Antibody Fv design against a Corchorus TF-B3 domain

The target is a TF-B3 domain-containing protein from Corchorus, possibly a single domain of the full protein. The site comprises strand residues R37, E39, D40 and G43 to I47, loop residues N41, N42, D63 and S88, and helical residues P65, R66 and Q69 to Y71.

Target sequence: MALCSKIIEHDDTGRYLTINQIYTEPFPSAAASGKLRVEDNNGIVWILSYRVKSGGTRVFSGDWPRFVQNYKVKAGNTIVIGMNGTGSTDHKIEVM

Starting Fv: VH: QVQLVQSGAEVKKPGASVKVSCKASGYTFTDYLIHWVRQAPGQGLEWMGWINPKRGNTNYTQMFQGRVTMTRDTSISTAYMEVSRLRSDDTAVYYCARGSLTPSSIYTLDVWGKGTTVTVSS VL: QSALTQPPSASGSPGQSVTISCTGTSSDIGDNNYISWYQQHPGKAPKLMIYEVSKRPSGVPDRFSGSKSGNTASLTVSGLQAEDEADYYCSSSVPNFTSVFGGGTKLTVL

A model of the two together, with the target as the first chain:
Amino acid sequence: MALCSKIIEHDDTGRYLTINQIYTEPFPSAAASGKLRVEDNNGIVWILSYRVKSGGTRVFSGDWPRFVQNYKVKAGNTIVIGMNGTGSTDHKIEVM
Amino acid sequence: QVQLVQSGAEVKKPGASVKVSCKASGYTFTDYLIHWVRQAPGQGLEWMGWINPKRGNTNYTQMFQGRVTMTRDTSISTAYMEVSRLRSDDTAVYYCARGSLTPSSIYTLDVWGKGTTVTVSS
Amino acid sequence: QSALTQPPSASGSPGQSVTISCTGTSSDIGDNNYISWYQQHPGKAPKLMIYEVSKRPSGVPDRFSGSKSGNTASLTVSGLQAEDEADYYCSSSVPNFTSVFGGGTKLTVL
């Protein structure tokens, strides 16, 4: 089940990913900041530092620039973070 | 402590297949990728691909698509690499090496096996 | 995709420093921090000397150092010793978790 998604903009391909479209609250947790472990389709675990801003925007950092570089994420791609049913982490990340 | 122990040398004829094993010890096998790298006599290192032992999925360099198969048996912490339709230019030392599943280490091959010499000759 | 270019050889006298270059594109080197260096003695497996451009694994002497400027990564070996005579390979990760090695540099200690 998807918990958030974004169609990537140019500004997202640097240090920060900002996401406004949140399908399920609380996300990533009840805490306003922390670390989120996400598993990709190859089983690689990425650690995204996050902060929830007033107004509900989630800002991700940490491993995000490395993820962008590894998958050549560019404007127009879609990022989805959702529940990871049988993986090694509670959450998964996909690039579409 | 942390070790990758590879199977012994192989001599094969062109057209045959070879399967090299790589037994891991001293760490949790399913927490790391296993990469395969080969080196022809007098030549440099050539990355072949990796397997994620937890999922069993693989990623091969384009040159080896269709001829290489990487597998594993998690019950005995062993990875395998098989090259089919061998040619004389497949003569090389074949290394296994581990890389982490985390971004800081997945490109870092910190433990290597000692290599398996595969000779392909008529 | 792009090959990493290393000089085929380098040399230095004991006690001196030598720098081995590894040149690629902006995607392979310039904008990429997943760059490693490996040492290989004849008949032996490669050994990781440097990772993430400049980090040393435990057990690697601090006379081995790595750096990057523009599209060139560099390995510097200072205080050269006879046992440093070996082949040295850079590597870079490319998209989709693939790796590429440079062609290698034979370091001779004179």

Antibody residues are prefixed H: (heavy) or L: (light), and target residues have no prefix; numbering is sequential along each chain. Every structure here is computed, and every gain, loss or lack of change is an estimate rather than a measurement. A script chooses the edits and applies them to the template, the best design so far.

At the start, CDR-H2 meets the E39 to G43 turn, CDR-H3 lies along the strand around V45, and the light chain faces the helix.

H:P103M makes the modelled interaction much stronger. This CDR-H3 proline rests against W46, D63 and R66, whereas methionine packs on I44 and W46 and forms a backbone hydrogen bond with V45. Proline has no amide hydrogen to donate, so replacing it probably lets the loop pair better with the strand. Nearby, H:T102 reaches I47 and L:Y34 bonds to D63. This variant becomes the template.

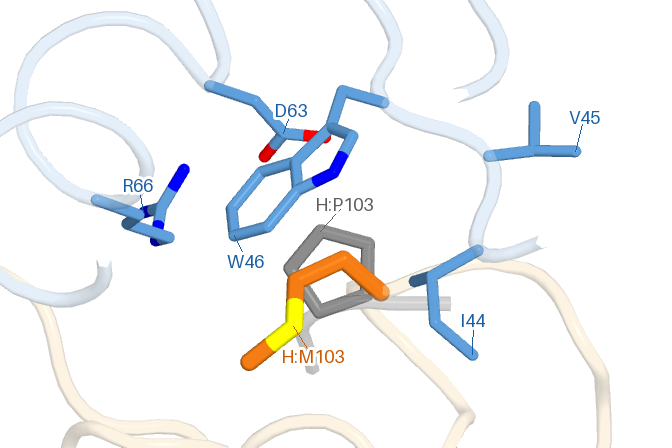
H:P103M beside I44, V45 and W46, with the old side chain gray, the new one orange and target residues blue. In every panel, a dashed line is a polar contact in that particular model; the text goes by what most predictions agree on, which may be fewer bonds.

H:R55S/L:F97M scores far below the template. H:R55 in CDR-H2 forms a salt bridge with E39, bonds to the N41 backbone and lies against N42 and G43; serine only grazes N42. In CDR-L3, methionine keeps the phenylalanine's packing on I44, W46, N70 and Y71 but loses N42. The missing arginine is the likelier cause.

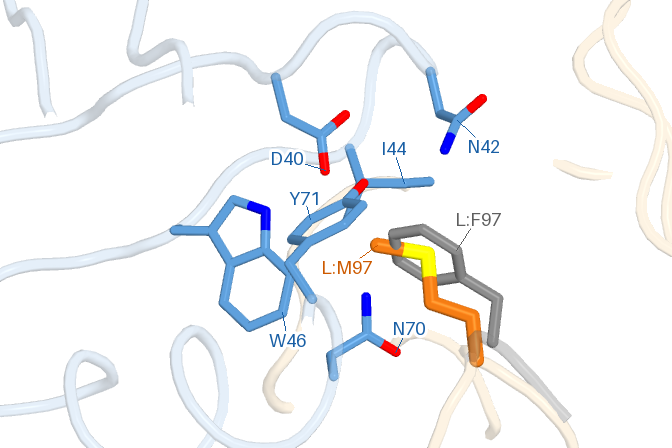
L:F97M with N42, I44, W46, N70 and Y71.

H:T102I/H:M103F is predicted to be beneficial. Isoleucine adds V45 to the threonine's contact with I47, while phenylalanine keeps the methionine's contacts and also reaches R66. More nonpolar surface plausibly suits this hydrophobic strand, although the two contributions cannot be separated. Both edits enter the template.

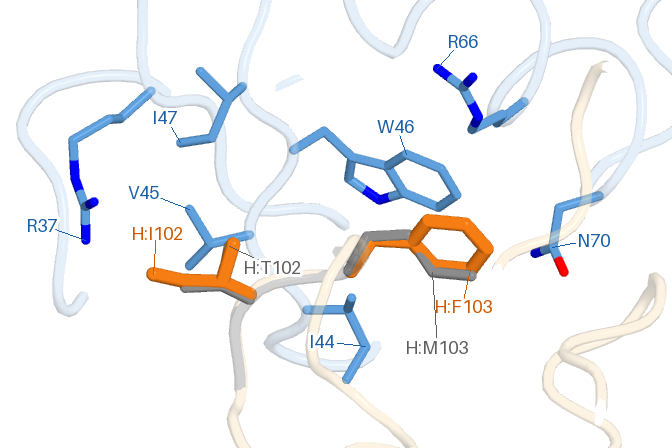
H:T102I/H:M103F with I44 to I47 and R66.

With H:N52Q/H:S104H, the modelled interaction gets much weaker. Glutamine retains the asparagine's bond to the N42 backbone. Histidine packs on I47 and bonds to D63, which serine hardly reaches. However, the H:L33 contact with I44 disappears, as do the bonds from H:N57 to N42 and L:Y34 to D63. The larger side chains may displace their neighbors.

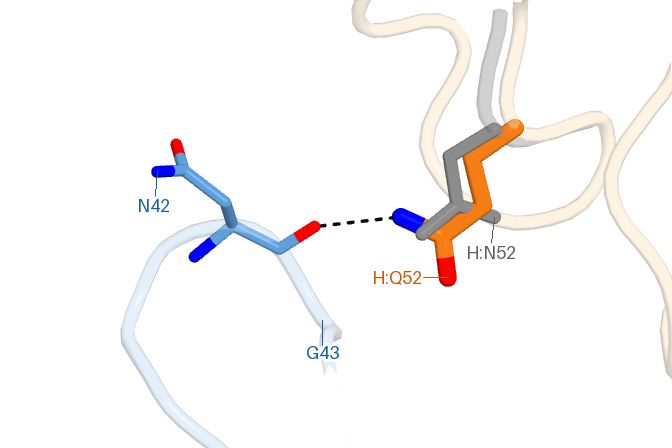
H:N52Q next to N42 and G43.

L:F97H is predicted to be damaging. Phenylalanine sits among N42, I44, W46, N70 and Y71 and bonds to N70 through its backbone, but histidine makes no lasting contact. The adjacent L:N96 also loses its bond to N70. A polar ring appears poorly suited to this largely hydrophobic patch.

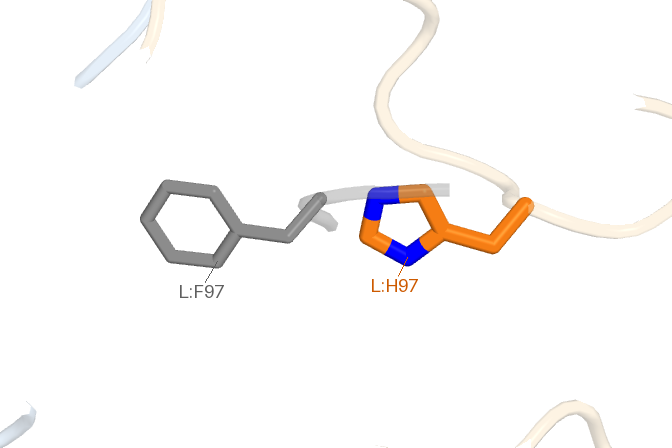
L:F97H, with the old binder laid onto the new pose and no target residue near enough to draw.

H:R55K/H:I102V/H:F103G scores below the template. Lysine keeps the bond to the N41 backbone but, despite its charge, loses the E39 salt bridge. Valine holds I47 but not V45. Glycine preserves the backbone pairing with V45 while giving up all packing on I44, W46 and R66. Any of these losses could contribute.

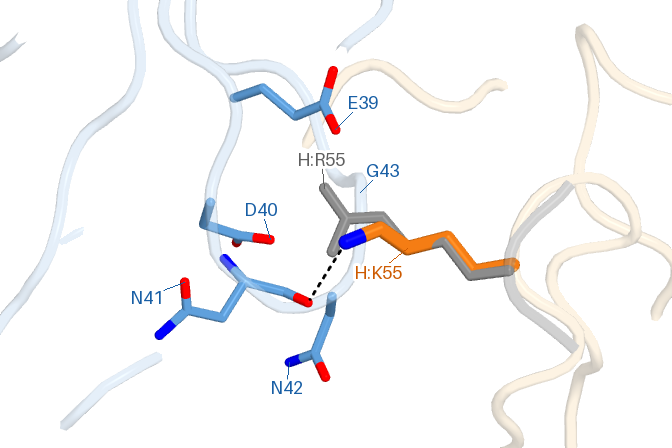
H:R55K with the E39 to G43 turn.

H:R55H/H:F103L/L:N96G is predicted to be strongly deleterious. Leucine keeps the phenylalanine's contacts and adds D63, and glycine retains the backbone bond to N70. Histidine only brushes E39, N42 and G43, so the lost salt bridge is again a suspect.

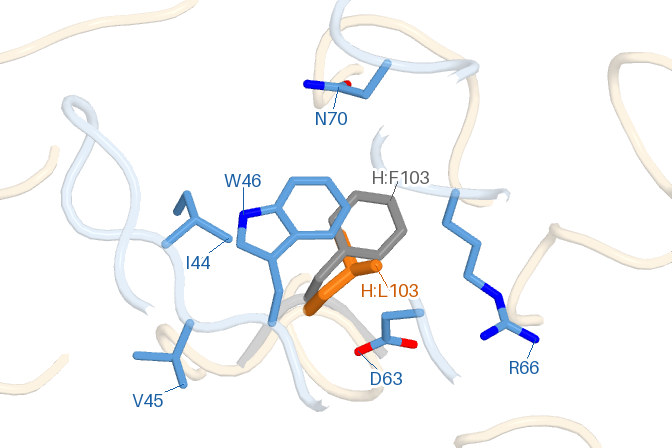
H:F103L with I44, V45, W46, D63 and R66.

H:F103R/L:Y34W scores far below the template. The variant has no reliable pose, so its contacts cannot be read. Arginine may bring positive charge too near R66, and tryptophan in CDR-L1 lacks the hydroxyl that tyrosine offers to D63 and R66.

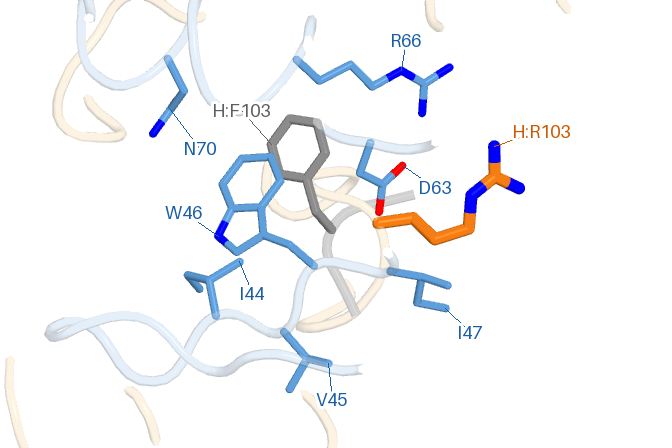
H:F103R with I44 to I47, D63 and R66.

H:L33M/L:Y34F/L:F97L is predicted to be neutral, and the template stays. Methionine packs on I44 as the CDR-H1 leucine does. L:F34 still lies against R66 but loses the hydrogen bonds to it and D63. L:L97 keeps the phenylalanine's contacts except N42, which H:W50 picks up. Nonpolar packing seems sufficient at these positions, unless gains and losses cancel.

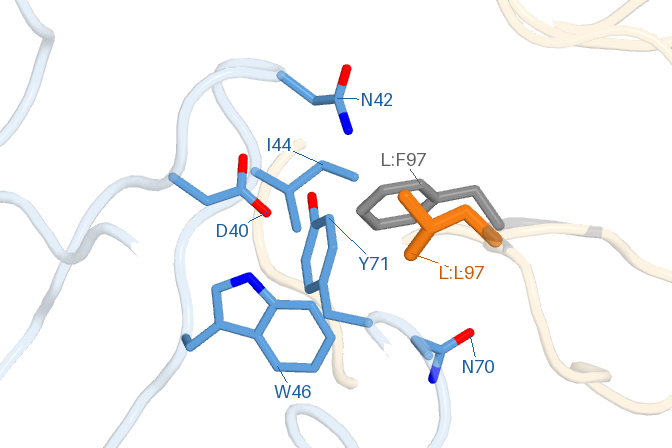
L:F97L with I44, W46, N70 and Y71.

The modelled interaction is much weaker for H:N52S/H:R55D/H:L101T. No dependable pose emerges. In the template, these positions bond to N42, E39 and V45, respectively. Aspartate replaces the salt-bridge partner of E39 with a like charge, so repulsion is plausible, though the other edits may also matter.

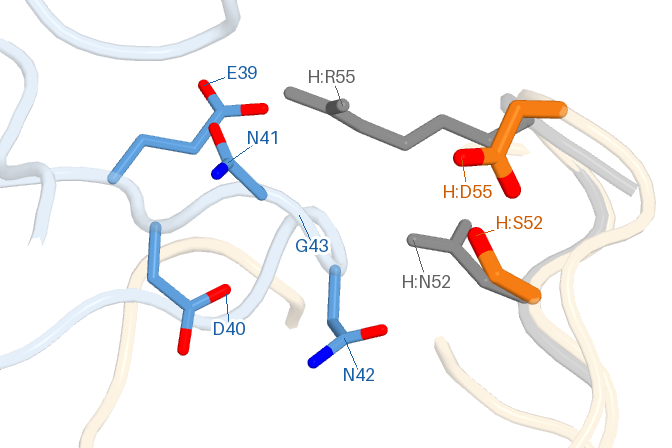
H:N52S/H:R55D laid onto the template's pose, beside E39 to G43.

H:D31R/H:I102T/H:F103R is predicted to be highly damaging. Neither residue at H:31 holds a steady contact, and threonine keeps I47 but loses V45. H:R103 still pairs with V45 and packs on I44 and W46, but its charge sits near R66, where phenylalanine packs. Repulsion would fit both variants carrying this arginine.

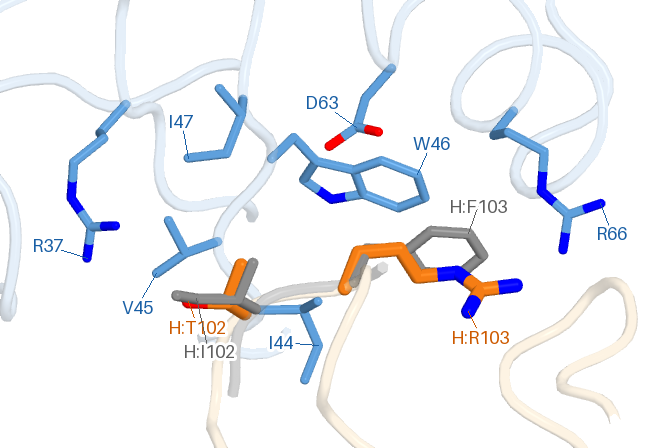
H:I102T/H:F103R with I44 to I47 and R66.

H:L101F/L:Y34E/L:P95A falls far below the template. H:F101 loses the leucine's backbone bond to V45, perhaps because its bulk shifts the loop. Glutamate could in principle pair with R66, but it scarcely reaches R66 or Q69 and loses the tyrosine's bonds and packing. Alanine gives up the proline's contact with Q69.

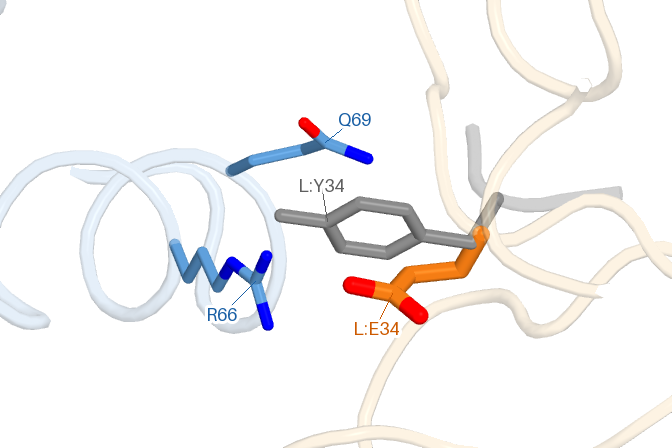
L:Y34E near R66 and Q69, with the old binder laid onto the new pose.

H:S100P/H:F103Y/H:Y107H is predicted to be advantageous. Neither H:100 nor H:107 has a steady contact in the template or the variant. H:Y103 keeps V45, W46 and R66 but loses I44, and H:I102 leaves V45 and I47. Meanwhile, L:N32 gains packing and a hydrogen bond with Q69. The contacts do not clearly explain the gain; proline may stiffen CDR-H3 in a useful shape. All three edits join the template.

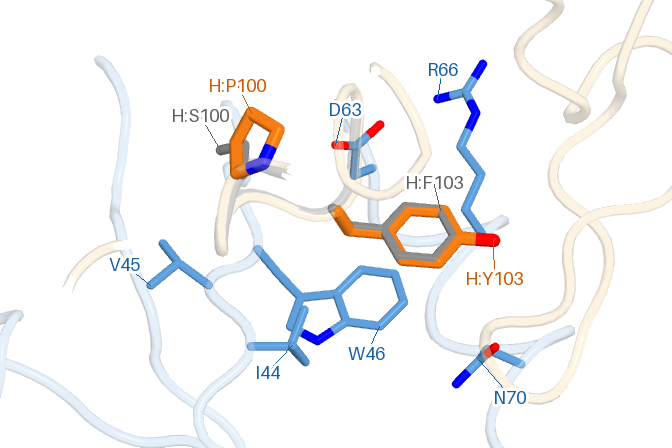
H:S100P/H:F103Y with V45, W46 and R66.

H:R55Y/H:Y103Q/L:Y34W makes the modelled interaction much weaker. H:Y55 hydrogen-bonds to E39 but cannot form a salt bridge. Glutamine trades the ring's packing on R66 for a bond to D63. Tryptophan rests on R66 without the tyrosine's hydrogen bonds, and L:N32 loses its hold on R66 and its bond to Q69. The new polar contacts apparently do not compensate.

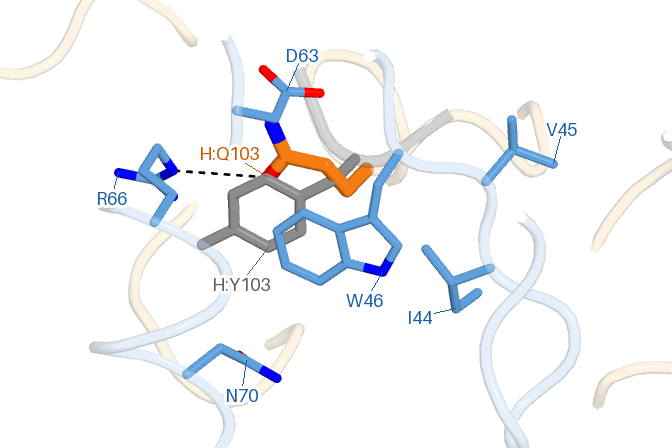
H:Y103Q with V45, W46, D63 and R66.

H:Y103S/L:N32Q scores below the template. Serine retains V45 and W46 and adds hydrogen bonds to V45, D63 and R66, but no longer packs on R66. In CDR-L1, glutamine only skims R66 and Q69, where asparagine packs and bonds. L:Y34 also loses its bonds to D63 and R66, suggesting a looser fit against the helix.

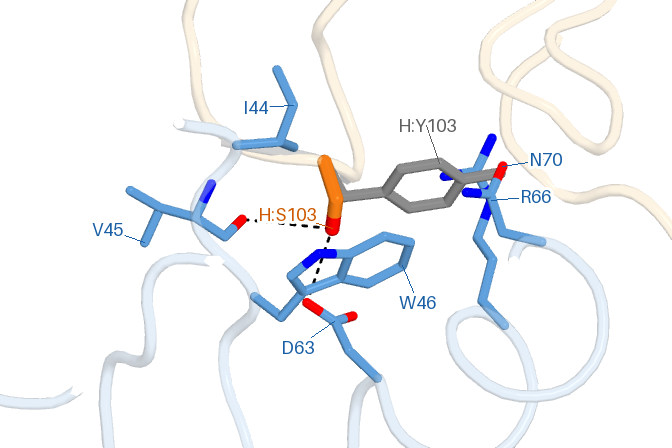
H:Y103S with V45, W46, D63 and R66.

The best design carries H:S100P/H:T102I/H:P103Y/H:Y107H and an unchanged light chain. It scores far above the start, with a confidently predicted interface.

Final Fv: VH: QVQLVQSGAEVKKPGASVKVSCKASGYTFTDYLIHWVRQAPGQGLEWMGWINPKRGNTNYTQMFQGRVTMTRDTSISTAYMEVSRLRSDDTAVYYCARGPLIYSSIHTLDVWGKGTTVTVSS VL: QSALTQPPSASGSPGQSVTISCTGTSSDIGDNNYISWYQQHPGKAPKLMIYEVSKRPSGVPDRFSGSKSGNTASLTVSGLQAEDEADYYCSSSVPNFTSVFGGGTKLTVL

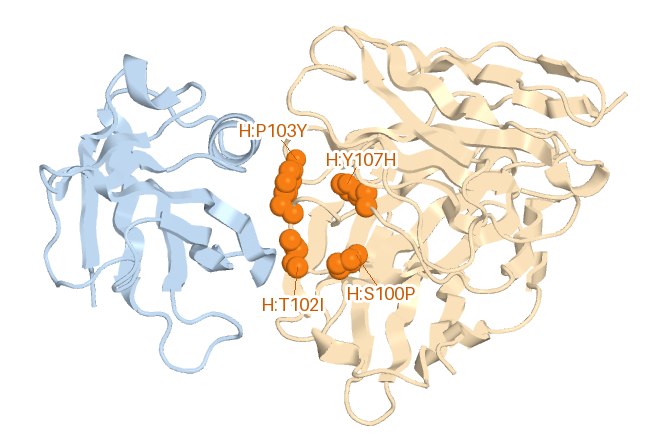
The final complex, with the target pale blue, the binder pale orange and side chains that differ from the start as orange spheres.

The predictions favor a CDR-H3 whose backbone pairs with V45 at H:101 and H:103, with a large, uncharged side chain at H:103, preferably tyrosine or phenylalanine, against W46 and R66. They favor arginine at H:55 opposite E39, a hydrophobic residue such as phenylalanine or leucine at L:97 against I44, W46 and Y71, and tyrosine or phenylalanine at L:34 against R66. The asparagines at H:52 and L:32 are best kept facing N42 and Q69. The models argue against proline at H:103 and histidine at L:97. They also disfavor arginine at H:103 and every tested replacement of H:R55, although those edits appear only in combination with others.